Interviewer: The target is the Bacillus group-specific protein.

Target sequence: MSPYSKITVSSGKTYMTPFDLQHLIEKMMSGNNGKICDEFIQIVTIDTETGEEKQVVLNPQQIVVMEEAKFKRTPHVPAVFKYENQ

Starting nanobody, numbered sequentially: QVQLVESGGGSAQPGGSLRLSCAVSGSIGKINAMGWFRQAPGKQRELVARIIAATDTENYADSVKGRFTISRDNGWNTVYLQSNSLKPEDSAVYYCNVRTFSSSISDVYDYWGQGTQVTVSS

The two are predicted to dock like this:
Amino acid sequence: MSPYSKITVSSGKTYMTPFDLQHLIEKMMSGNNGKICDEFIQIVTIDTETGEEKQVVLNPQQIVVMEEAKFKRTPHVPAVFKYENQ
Amino acid sequence: QVQLVESGGGSAQPGGSLRLSCAVSGSIGKINAMGWFRQAPGKQRELVARIIAATDTENYADSVKGRFTISRDNGWNTVYLQSNSLKPEDSAVYYCNVRTFSSSISDVYDYWGQGTQVTVSS
Repeated sequence: MSPYSKITVSSGKTYMTPFDLQHLIEKMMSGNNGKICDEFIQIVTIDTETGEEKQVVLNPQQIVVMEEAKFKRTPHVPAVFKYENQ
Repeated sequence: QVQLVESGGGSAQPGGSLRLSCAVSGSIGKINAMGWFRQAPGKQRELVARIIAATDTENYADSVKGRFTISRDNGWNTVYLQSNSLKPEDSAVYYCNVRTFSSSISDVYDYWGQGTQVTVSS
């Protein structure tokens, strides 16, 4: 399972992204010597329940929290067992 | 570099069953969803079933609910469609689809198989 990250911006709105936390941090700093980038960045966000993707252009300076995302998962059943149990 | 190979199509009688498989190979990136679409002559391609990678949530078209079951292996190398209680209306070319997040993390991309024909006699 690849990790997802959640971004909370100053308005309180949250976005779920398919980046792990380290990758997200690197993207938001983009070689800016440990400082948050001051240009708008386009990222993909997802609704983890529906799989709906959205492109979001955000101001990294408005990010308050970046954190590892936690969400509920449907228990996985291997394909062989799933066919037999349905 | 990514290849999707469908198998398991063919002819069936009404009320019969077919099991479709899709083998996924190549360097595919982070998966958002895997599933099956179908296209009958003169119609638009439509979603049949898919699994959302984040939650393993299964989505089905209303026309197949209760009859078709989607599943996957643990590694996302194969996705299956168990198609029961087949009807003539289910006749179509069935396409495997993998939807991924691009390596740039700002885009999404669809990979499609070449399709496998399912024919249910009328």

Designer: All structures and changes in binding here come from computation, not measurement.

Interviewer: The first mutant has N to S at position 32, I to Y at position 52 and A to P at position 54. What do the original residues touch?

Designer: On the target, N32 hydrogen-bonds to E53 and the G51 backbone, and I52 rests on T50 and G51. A54 meets Y4, T48 and F71, with a backbone bond to R73. The mutant is predicted to boost binding and becomes the parent. S32 keeps the E53 bond, Y52 extends to E52, and P54 trades T48 for I46. Proline may stiffen CDR2 against that hydrophobic patch, though the credit is shared.

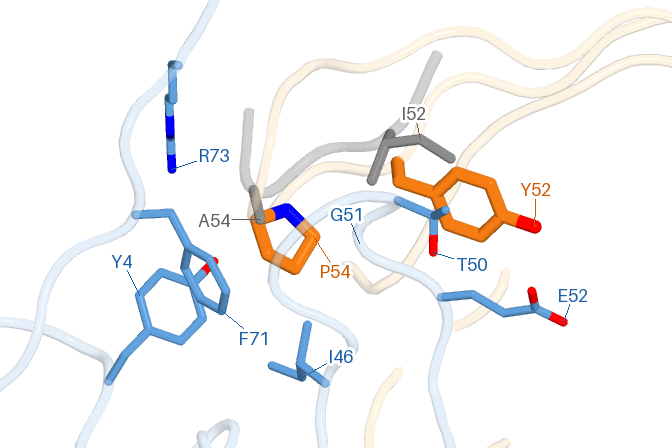
A54P and I52Y near target Y4, I46, E52 and F71, with old side chains gray, new ones orange and target residues blue. In every panel, a dashed line is a polar contact in that particular model; the text goes by what most predictions agree on, which may be fewer bonds.

Interviewer: What about P to Y at position 54 with I to V at position 105?

Designer: P54 sits against target Y4, I46 and F71. I105, in CDR3, contacts target F19, K27 and I43 and pairs backbones with V44. Predicted affinity is far lower, with no reliable pose. Tyrosine may crowd its site, while valine may fall short of its partners.

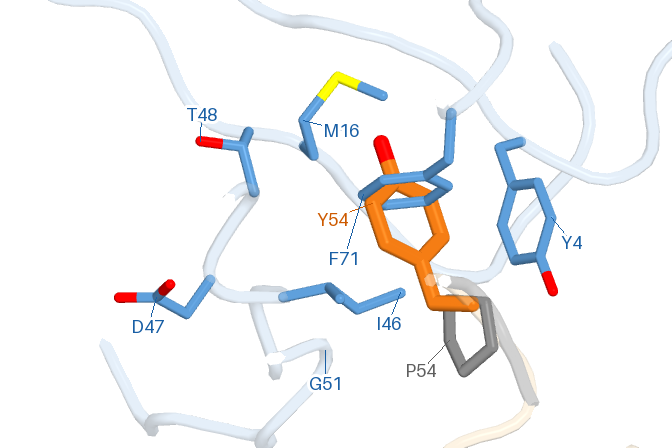
P54Y overlaid on the parent's pose, near target Y4, I46 and F71.

Interviewer: And S to G at position 32 with Y to W at position 52?

Designer: S32, in CDR1, bonds to target E53, and Y52 lies along the target's T50 to E52. The pair is predicted to destabilize the complex greatly, leaving its placement uncertain. Glycine has no hydroxyl for E53, and tryptophan could be too broad.

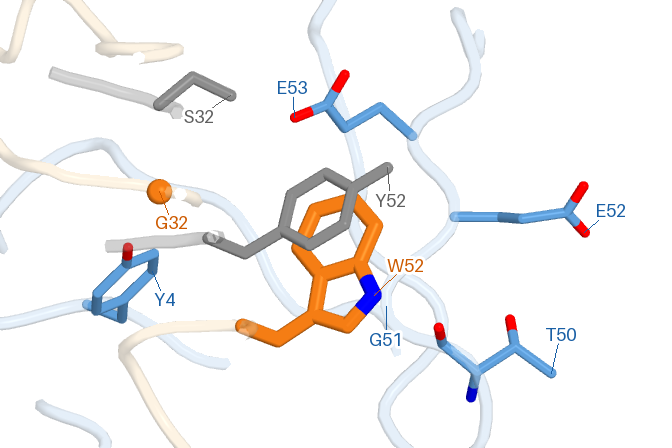
Y52W and S32G beside target T50, G51, E52 and E53.

Interviewer: Take K to R at position 30, Y to V at position 52 and D to E at position 107.

Designer: K30 bonds to the backbone of target P3 and P18, Y52 covers target T50 to E52, and D107 bonds to target Q55. This is computed to be highly unfavorable, and no dependable pose emerges. Charges are preserved, so altered reach or the missing aromatic ring may be responsible.

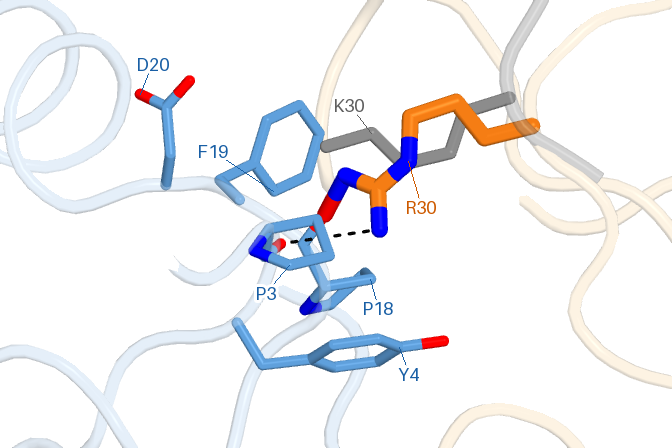
K30R near target P3, Y4 and P18.

Interviewer: How about D to G at position 56, T to I at position 57 and S to A at position 106?

Designer: D56 only grazes target R73 and P75. T57 bonds to the target's T50 backbone, and the S106 backbone bonds to target Q55. These replacements are predicted to diminish binding. G56 remains peripheral, A106 adds a backbone bond to Q42, and I57 touches T50 without bonding. Losing threonine's hydroxyl is a plausible cost, as is a floppier loop.

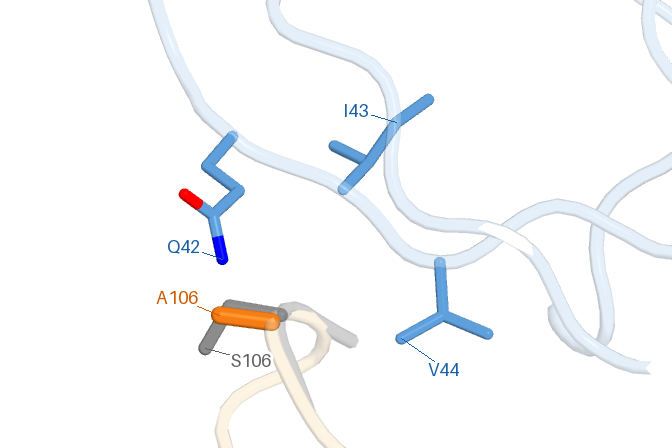
S106A beside target Q42, I43 and V44.

Interviewer: What happens with K to W at position 30 and P to E at position 54?

Designer: K30 reaches the target backbone at P3 and P18, while P54 occupies the patch of Y4, I46 and F71. Predicted affinity falls sharply, and the binder finds no convincing placement. Tryptophan lacks lysine's flexible amine, and glutamate would put a charge among hydrophobic groups. Either could be enough.

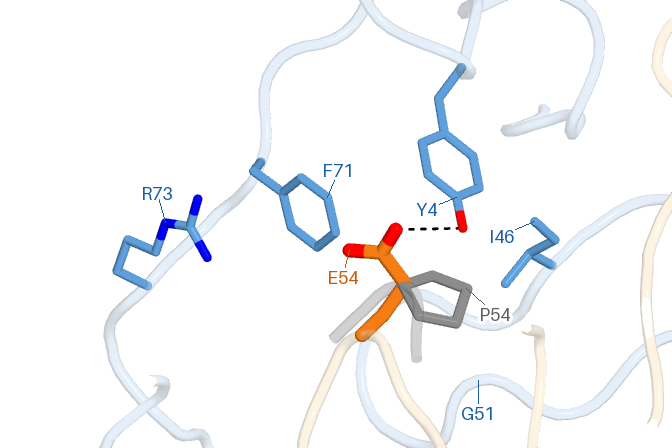
P54E near target Y4, I46, F71 and R73.

Interviewer: Consider F to G at position 101 and S to D at position 102.

Designer: F101 rests on target P18, V44 and I46, and S102 just brushes target F19. The mutant is predicted to diminish binding severely, with no trustworthy pose. Removing the ring probably leaves a hydrophobic surface uncovered, though the added charge may contribute.

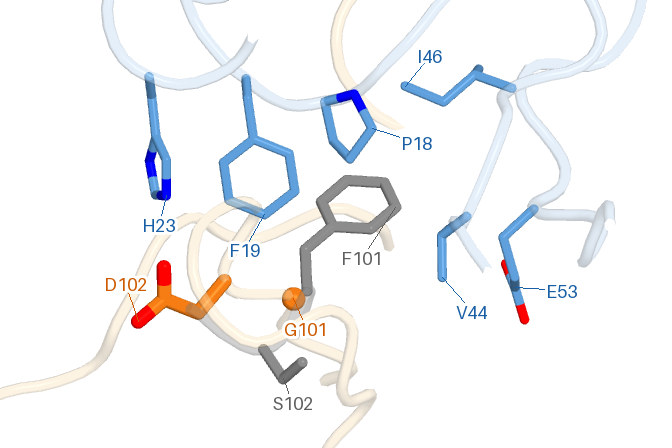
F101G and S102D overlaid on the parent's pose, near target P18, F19, V44 and I46.

Interviewer: Suppose we take Y to I at position 52, P to A at position 54 and S to A at position 106.

Designer: Y52 spans target T50 to E52, P54 contacts target Y4, I46 and F71, and S106 bonds to target Q55. Predicted affinity is much lower. A106 keeps that backbone bond, but I52 retains only G51, and A54 loses I46 and the R73 bond. The binder's T55 also lets go of T50 and G51. This suggests that Y52 and P54 together help seat CDR2, although the third replacement clouds the comparison.

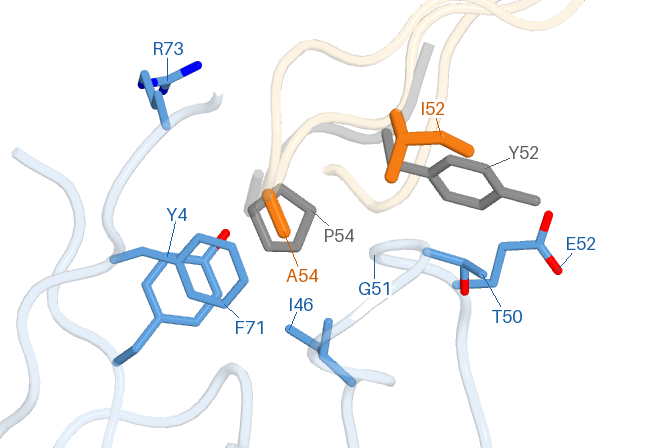
P54A and Y52I near target Y4, I46, G51 and F71.

Interviewer: What of T to Y at position 57, S to V at position 103 and D to L at position 107?

Designer: T57 bonds to the target's T50 backbone, S103 skims target F19, and D107 bonds to target Q55. The combination is computed to be very unfavorable, and its pose is unresolved. Swapping small polar groups for bulkier, greasier ones probably sacrifices those bonds.

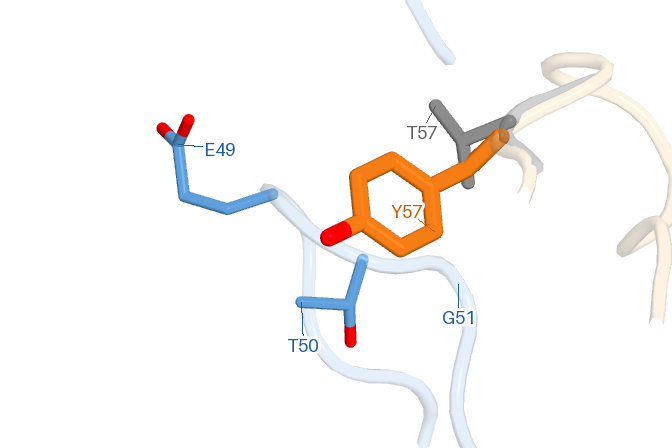
T57Y overlaid on the parent's pose, beside target E49, T50 and G51.

Interviewer: And S to T at position 104, S to R at position 106 and D to L at position 107?

Designer: S104 lightly touches target F19 and K27, while S106 and D107 both bond to target Q55. This mutant is predicted to destabilize the complex. T104 stays marginal, and R106 keeps the backbone bond and leans on Q42. L107 merely grazes V44, so the lost side-chain bond to Q55 may outweigh the added packing.

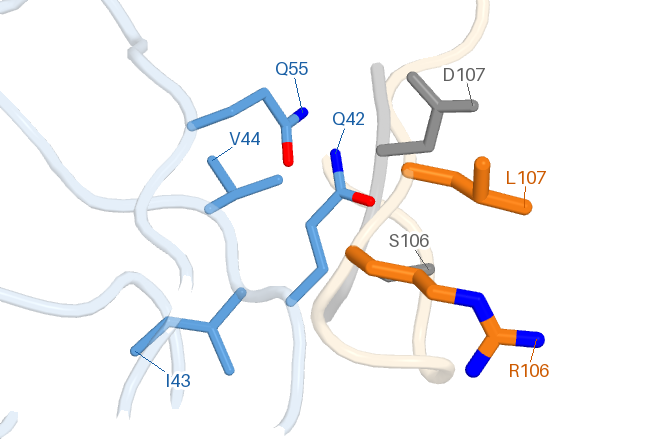
S106R and D107L near target Q42, V44 and Q55.

Interviewer: How does S to G at position 32 fare with V to P at position 108?

Designer: Both original residues meet target E53, S32 by hydrogen bonding and V108 by packing. Predicted affinity is far lower, without a credible pose. Glycine gives up the bond, and proline may bend CDR3 away.

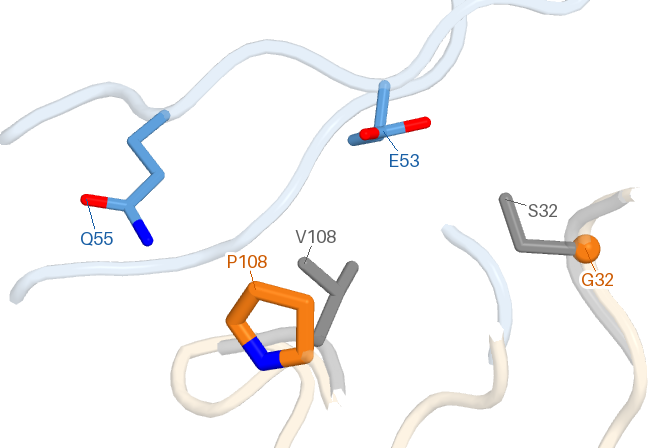
V108P and S32G overlaid on the parent's pose, near target E53 and Q55.

Interviewer: What about S to P at position 32 with D to N at position 107?

Designer: S32 bonds to target E53, and D107 to target Q55. The pair is predicted to diminish binding greatly, and no pose can be trusted. Asparagine could still bond to glutamine, so I suspect the proline, which cannot donate a hydrogen bond. The lost charge may matter too.

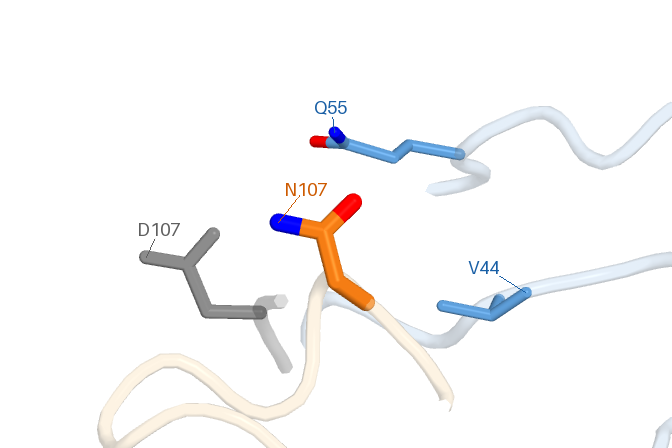
D107N beside target V44 and Q55.

Interviewer: Take F to L at position 101 and I to K at position 105.

Designer: F101 covers target P18, V44 and I46. I105 contacts target F19, K27 and I43, with its backbone paired to V44. The result is computed to be unfavorable. L101 loses V44 and picks up E53, while K105 only brushes F19 and gives up the pairing. The loop gains contacts with target D20 and H23, but S106 loses Q55. Lysine probably suits this largely hydrophobic site poorly, especially beside the target's K27.

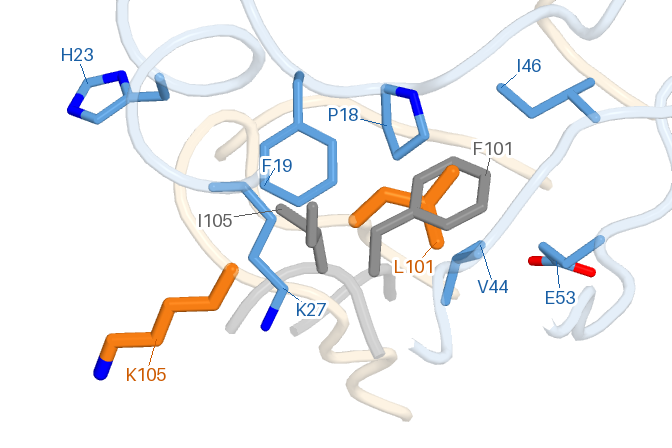
F101L and I105K near target P18, F19, K27 and V44.

Interviewer: And I to L at position 105 with Y to D at position 109?

Designer: I105 sits among target F19, K27 and I43, whereas Y109 has no lasting target contact. Predicted affinity is higher, so this becomes the parent. L105 keeps the same partners and the V44 pairing, D109 still makes no steady contact, and V108 shifts from target E53 to V44. Leucine may fit more comfortably, but the contacts don't explain the gain.

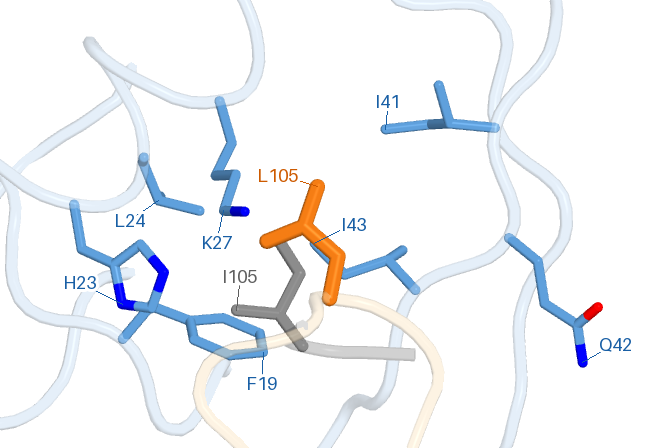
I105L near target F19, L24, K27 and I43.

Interviewer: What comes of F to L at position 101 with D to L at position 107?

Designer: F101 still rests on target P18, V44 and I46, while D107 now only skims V44. The mutant is predicted to destabilize the complex severely, with no reliable placement. Leucine may cover less surface than the ring. With no steady Q55 bond to lose here, D107 may also matter for loop shape or polarity.

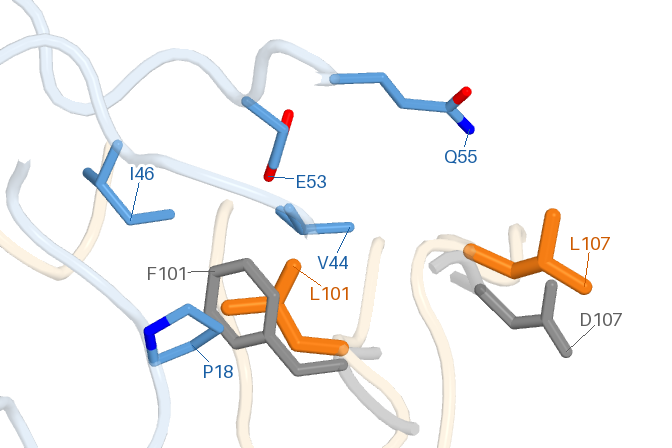
F101L and D107L near target P18, V44, I46 and Q55.

Interviewer: How about T to Q at position 100 and D to N at position 110?

Designer: Neither original residue touches the target consistently. The pair is predicted to boost binding and is carried forward. The new residues make no steady contact either, but S32 and V108 now pack against target E53, while V108 leaves V44 and Y52 leaves T50. An indirect effect on CDR3 is possible, though the cause is unclear.

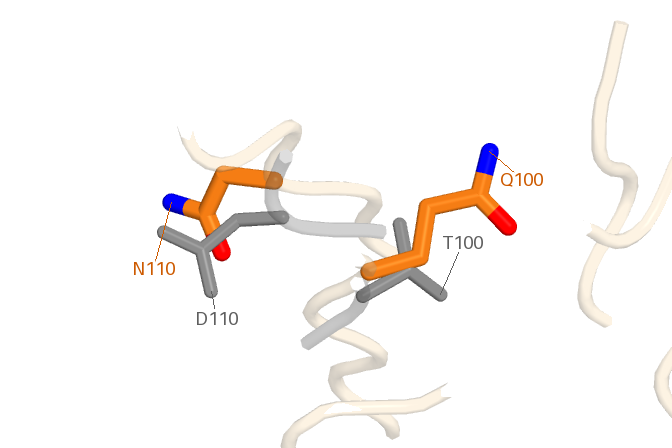
T100Q and D110N, with no target residue close enough to be drawn.

Interviewer: Which design is best overall?

Designer: That latest mutant, which carries S32, Y52, P54, Q100, L105, D109 and N110. Its predicted affinity is far higher than the starting nanobody's, and its modelled interface is confident.

Final sequence: QVQLVESGGGSAQPGGSLRLSCAVSGSIGKISAMGWFRQAPGKQRELVARIYAPTDTENYADSVKGRFTISRDNGWNTVYLQSNSLKPEDSAVYYCNVRQFSSSLSDVDNYWGQGTQVTVSS

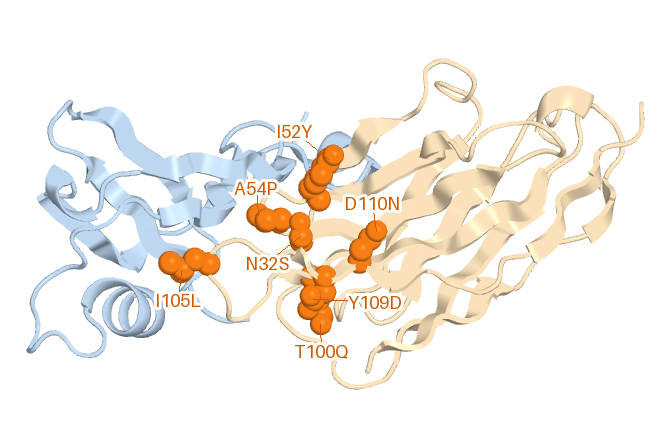
The final complex, with the target pale blue, the binder pale orange and side chains that differ from the start as orange spheres.

Interviewer: What does this target want from a binder?

Designer: The predictions favor well-fitted hydrophobic groups at three sites: compact P54 against target Y4, I46 and F71, aromatic F101 over P18, V44 and I46, and aliphatic L105 among F19, K27 and I43. They also favor Y52 along target G51 and E52, and backbone bonds from binder positions 105 and 106 to V44 and Q55.

Around these, they favor polar partners: K30 for the target's P18 backbone, T55 and T57 for its T50 backbone, and S32 plus the salt-bridging R99 for E53. Replacements came in groups, so individual blame is tentative, but the predictions argue against bulk or charge at binder position 54, lysine at 105, smaller residues at 101, glycine or proline at 32, and replacing D107.